# Nanobody substitutions against a Micrococcales AMP-binding enzyme

The target is an AMP-binding enzyme from Micrococcales, possibly a single domain of it.

Target sequence: MFIVGGFNVYPAEIENVLRQHPAVNESAVVGVDDELMGSVGRAYVALLHDADPMPGADDLAAFCKTRLANYKVPRSFVIVNDFPRNSTGKVLKSKL

Starting nanobody, numbered sequentially rather than by an antibody scheme: EVQLVESGGGLVQAGGSLRLSCVASGIILYEAFVAWYRQPPGNERDWVATIFQDETRYADSVKGRFTVSRDNAKNTLYLQMNSLEPEDTATYYCWDFDSEIWGQGTLVTVSS

All structures and binding effects described here are computed, not measured.

## The surface around target Phe7

Trial 1 makes the CDR2 substitution F52Y and is predicted to leave binding about the same. Like the binder's Phe52, the tyrosine rests against target Phe7, Ala69 and Tyr71, and its hydroxyl finds no partner. The starting design remains the incumbent, the best design so far.

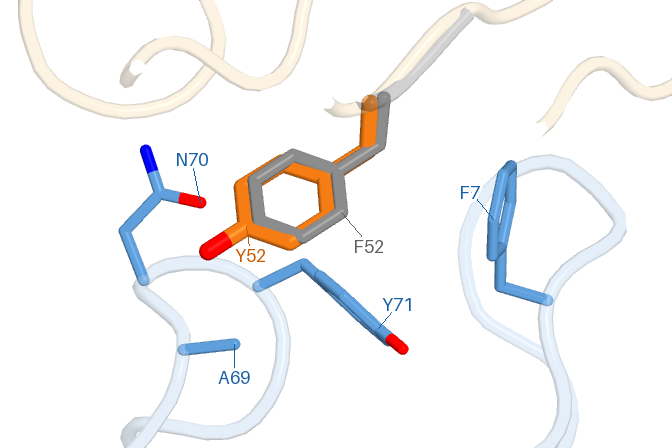
F52Y beside target Phe7, Ala69, Asn70 and Tyr71, with the old side chain gray, the new one orange and target residues blue. Here and below, any dashes link polar atoms that lie close in one sampled model; the text follows the consensus of the predictions, so the two can differ.

Trial 2, F33W+T50I+D98I, is predicted to weaken binding greatly. The variant cannot be placed reliably on the target. In the incumbent, CDR1 Phe33 lies against target Val4, Gly5, Phe7, Met37 and Tyr71, CDR2 Thr50 hydrogen-bonds to the Gly5 backbone, and CDR3 Asp98 grazes Asn70. Tryptophan may crowd its site and isoleucine lacks threonine's hydroxyl, but the effects are not separable.

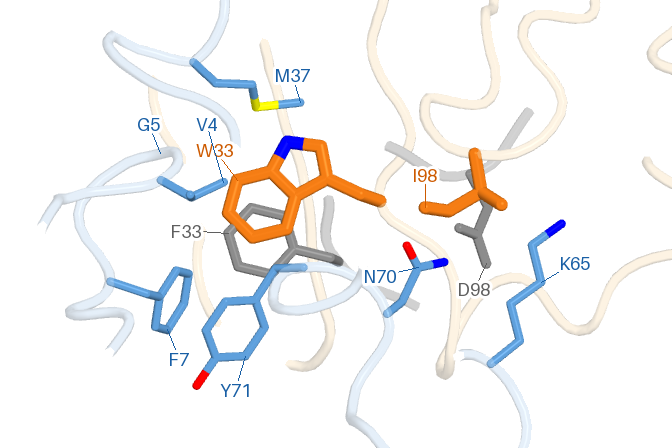
F33W and D98I near target Val4, Phe7, Met37, Asn70 and Tyr71.

In trial 3, R57D in CDR2 is strongly disfavored by the calculation. Binder Arg57 hydrogen-bonds to the target's Gly6 backbone and leans on Gly6 and Phe7, whereas the aspartate variant has no dependable binding mode. A short, negative side chain probably suits neither an aromatic ring nor nearby backbone carbonyls.

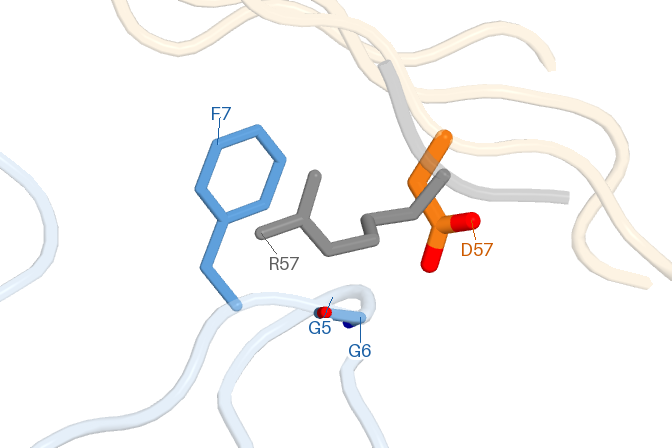
R57D beside target Gly5, Gly6 and Phe7.

## CDR1 and CDR2 near target Met37 and Tyr71

F33K+D98S, in trial 4, is predicted to bind worse. The nanobody adopts a different pose, in which Lys33 hydrogen-bonds to the backbone of target Glu35 and Leu36, and Ser98 has no lasting contact. The charged lysine may be unsuited to the largely nonpolar site that Phe33 fills, though it is not tested alone.

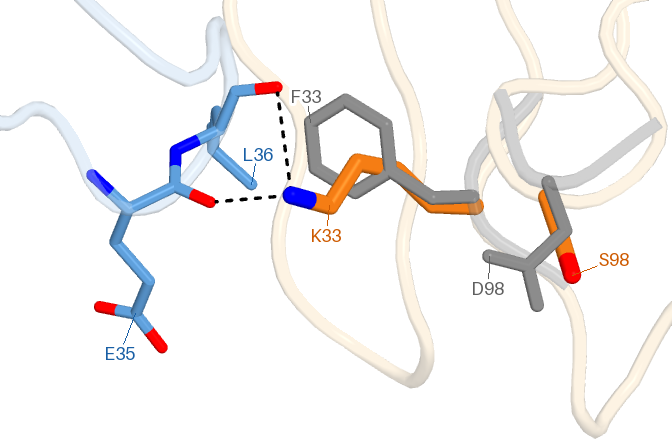
F33K and D98S with target Glu35 and Leu36, the old binder laid onto the new pose.

Trial 5, F52W, is neither superior nor inferior by the score. Tryptophan keeps the contacts with target Phe7, Ala69 and Tyr71 and also reaches Asn70. The site evidently has room for a larger ring, but the incumbent stays.

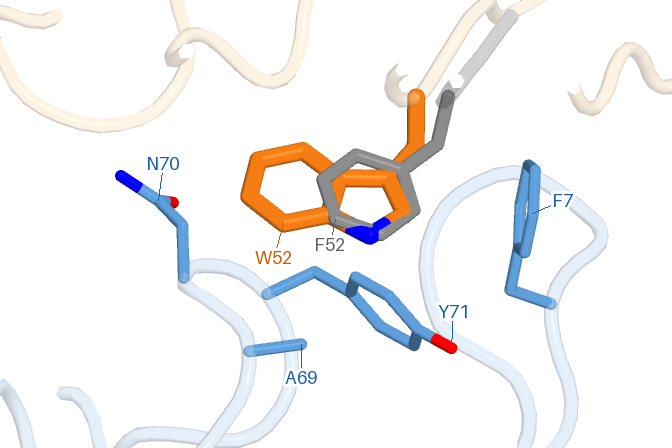
F52W beside target Phe7, Ala69, Asn70 and Tyr71.

The pair in trial 6, F33V+E55F, is computed to be very unfavorable. No trustworthy complex emerges. Valine may be too short to replace binder Phe33, while CDR2 position 55 trades a glutamate beside target Phe7 for a bulky ring. Either could be responsible.

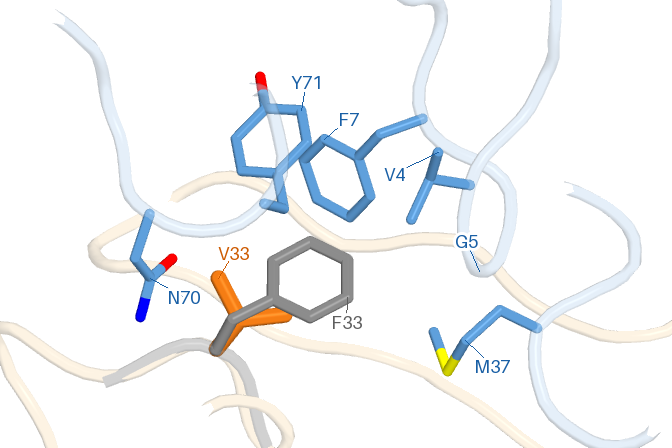
F33V near target Val4, Phe7, Met37 and Tyr71, the variant laid onto the incumbent's pose.

For trial 7, E31D in CDR1, predicted binding is essentially unchanged. Both acids only brush target Asn70, so side-chain length seems to matter little here. The starting design is still the incumbent.

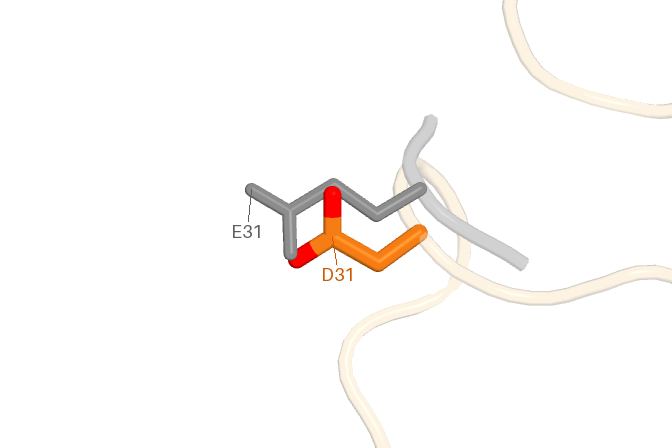
E31D, with no target residue close enough to be drawn.

## The stretch from target Gly6 to Asn70

Trial 8 combines F52W+R57V and is predicted to strengthen binding. Trp52 again reaches target Asn70. Val57 gives up arginine's hydrogen bond but stays against Gly6 and Phe7, and framework Tyr37 gains contact with target Met37. Since F52W alone is neutral, the benefit probably comes from R57V or from the pairing, with compact nonpolar contact standing in for the bond. This variant becomes the incumbent.

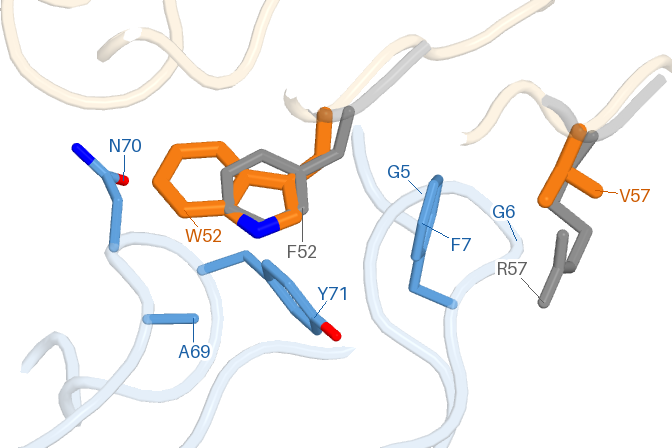
F52W and R57V beside target Gly6, Phe7, Ala69, Asn70 and Tyr71.

In trial 9, I28T+F33L+T56I is favored by the calculation. CDR1 position 28 stays clear of the target, and CDR2 position 56 still only skims Phe7. Leu33 keeps target Met37 and Tyr71, adds Asn70, and leaves Val4, Gly5 and Phe7. Binder Glu55 now hydrogen-bonds to Tyr71, while Asp98 gains a hydrogen bond to Asn70 and a salt bridge with Arg75. Binder Phe97 loses Val4 and Tyr71, and Tyr37 loses Met37. The smaller leucine may let the polar partners meet, although it is not isolated here. All three substitutions are carried forward.

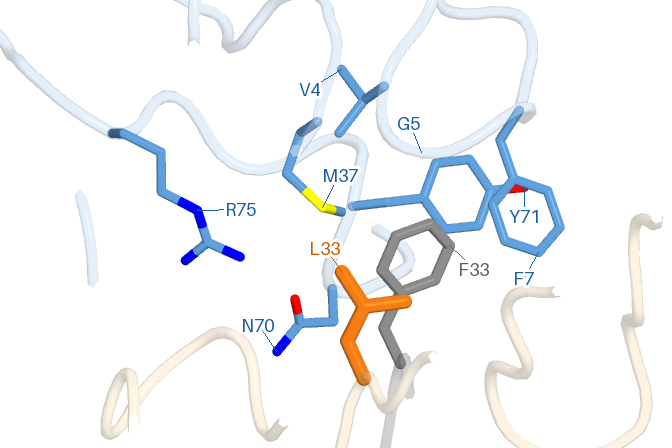
F33L among target Val4, Phe7, Met37, Asn70, Tyr71 and Arg75.

Trial 10, I56T+D98E, is far inferior by the score. Thr56 has no persistent contact, and Glu98 pairs with target Lys65 in place of aspartate's bonds to Asn70 and Arg75. Binder Glu55 loses its bond to Tyr71, Leu33 shifts from Met37 and Asn70 to Phe7, and Phe97 regains Val4 and Tyr71. The longer acid plausibly disrupts the polar network, but the reversion at 56 may contribute.

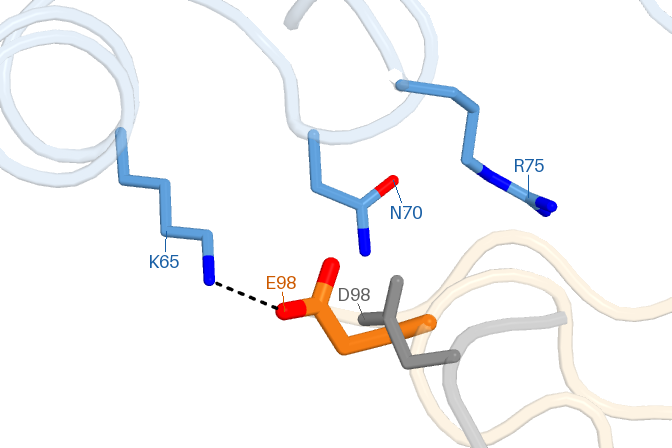
D98E with target Lys65, Asn70 and Arg75.

W52Q, in trial 11, is predicted to bind much worse. Glutamine still meets target Asn70 and Tyr71 but loses Phe7 and Ala69. Phenylalanine, tyrosine and tryptophan all cover those residues, which suggests that binder position 52 needs an aromatic face.

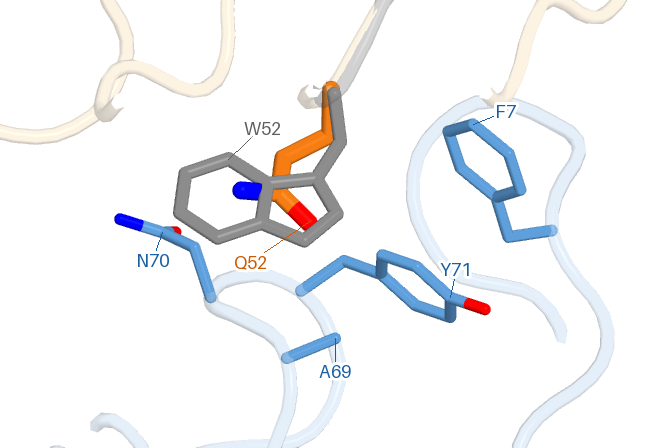
W52Q beside target Phe7, Ala69, Asn70 and Tyr71.

Trial 12 introduces W52E+V57Y, which the calculation heavily disfavors. The nanobody's placement becomes uncertain. Glutamate removes the ring beside target Phe7 and Tyr71 and adds a charge, a likely cost given trial 11. Tyrosine may also fit poorly against Gly6, but its share is unknown.

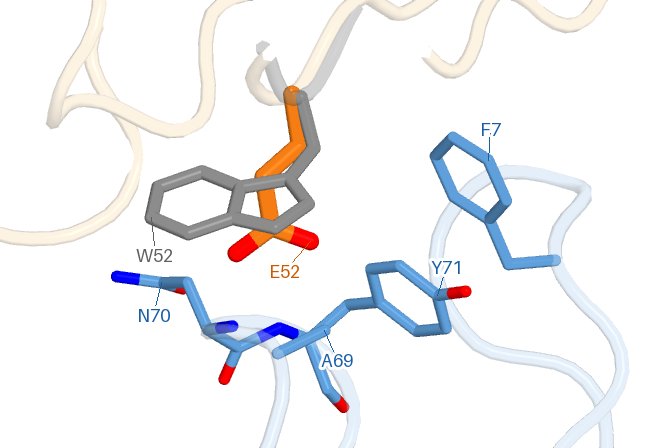
W52E near target Phe7, Ala69, Asn70 and Tyr71, the variant laid onto the incumbent's pose.

## CDR1 and CDR3 near target Arg75

Trial 13, L33S+E55R+F97Y, is computed to be highly unfavorable. Ser33 hydrogen-bonds to target Asn70 but gives up leucine's contacts with Met37 and Tyr71. Arg55 stays by Phe7 without the bond to Tyr71. In CDR3, Tyr97 leaves Val40, adds Val4, Asn70 and Tyr71, and hydrogen-bonds to Arg75. The Arg75 salt bridge passes from binder Asp98 to Glu100, and Trp52 loses Asn70. The new bonds apparently fail to offset these losses.

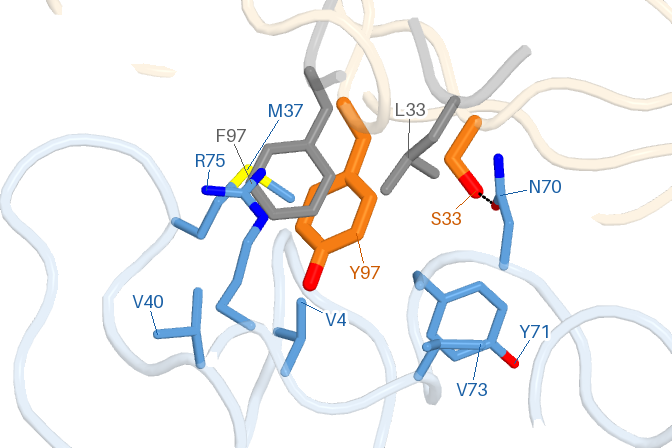
F97Y and L33S among target Val4, Met37, Val40, Asn70, Tyr71 and Arg75.

In trial 14, L33N+T50S+F97I is predicted to weaken binding sharply. No credible pose is found. Asparagine brings polarity beside target Met37 and Tyr71, serine drops a methyl group from the residue touching Phe7, and isoleucine replaces the ring against Met37, Val40 and Arg75. None can be singled out.

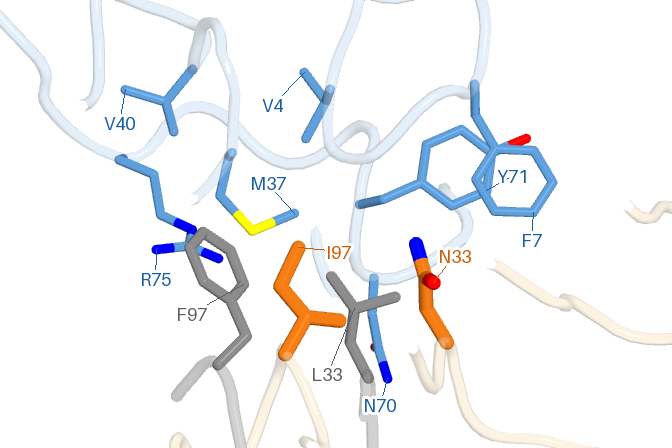
F97I and L33N near target Phe7, Met37, Val40, Asn70, Tyr71 and Arg75.

F97V, in trial 15, is predicted to bind better. Valine keeps target Met37 but no longer reaches Val40 or Arg75, and binder Leu33 also loses Met37. These losses do not explain the gain, though a smaller side chain may ease crowding beside Asp98 and its target partners. The variant becomes the incumbent.

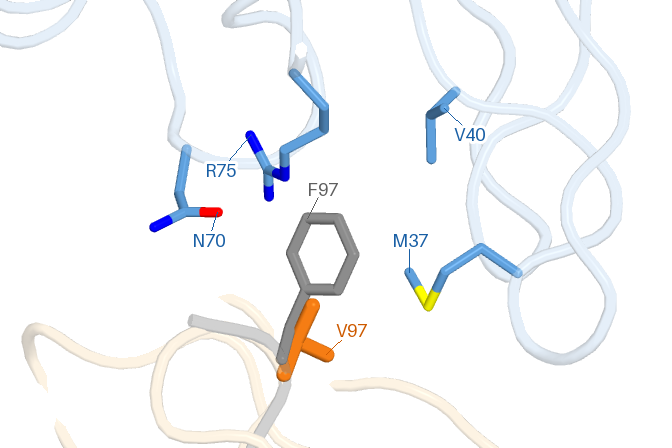
F97V beside target Met37, Val40, Asn70 and Arg75.

Trial 16, L33W+E55D, is much inferior by the score. The variant has no reliable docked arrangement. Tryptophan may be too large for leucine's place against target Asn70 and Tyr71, and aspartate may be too short to keep Glu55's bond to Tyr71.

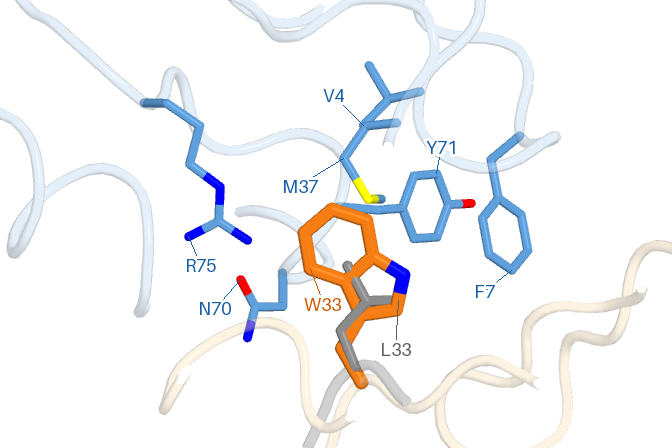
L33W near target Phe7, Met37, Asn70, Tyr71 and Arg75.

Trial 17 restores the starting residue with L33F and is predicted to weaken binding substantially. Phenylalanine keeps target Asn70 and Tyr71 and adds Val4, Phe7 and Met37, while binder Glu55 no longer lies against Tyr71. This isolated comparison favors leucine in this background despite its narrower reach, perhaps because the ring disturbs the fit of its neighbors.

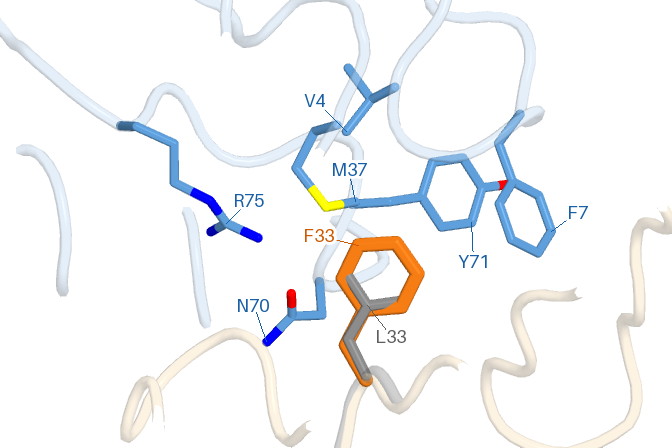
L33F among target Val4, Phe7, Met37, Asn70 and Tyr71.

## The interface as a whole

The best design comes from trial 15 and carries I28T+F33L+F52W+T56I+R57V+F97V. It is predicted to bind far better than the start, with a confidently modelled interface.

Final sequence: EVQLVESGGGLVQAGGSLRLSCVASGITLYEALVAWYRQPPGNERDWVATIWQDEIVYADSVKGRFTVSRDNAKNTLYLQMNSLEPEDTATYYCWDVDSEIWGQGTLVTVSS

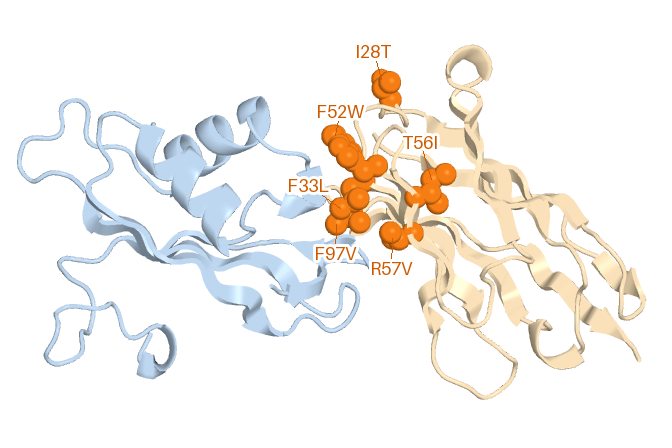
The final complex, with the target pale blue, the binder pale orange and side chains that differ from the start as orange spheres.

The predictions favor an aromatic residue at binder position 52, covering target Phe7, Ala69 and Tyr71, with compact nonpolar side chains nearby: Leu33 against Asn70 and Tyr71, Val57 against Gly6 and Phe7, and Val97 against Met37.

The favored design also has precise polar contacts, with binder Thr50 bonding to the target's Gly5 backbone, Glu55 to Tyr71, and Asp98 to Asn70 and Arg75. These positions change only alongside others, so their individual worth is less certain. Binder Tyr37, Trp95 and Trp102 surround target Leu36, and Trp47 covers Gly5 and Gly6, but none of these is varied.

The calculations argue against glutamine at binder position 52, aspartate at 57 and a return to phenylalanine at 33. Combined substitutions also cast doubt on glutamate at 52, on tryptophan, valine or polar residues at 33, and on changing the length of the acids at 55 and 98. On this surface, fit appears to matter more to predicted binding than how much a side chain touches.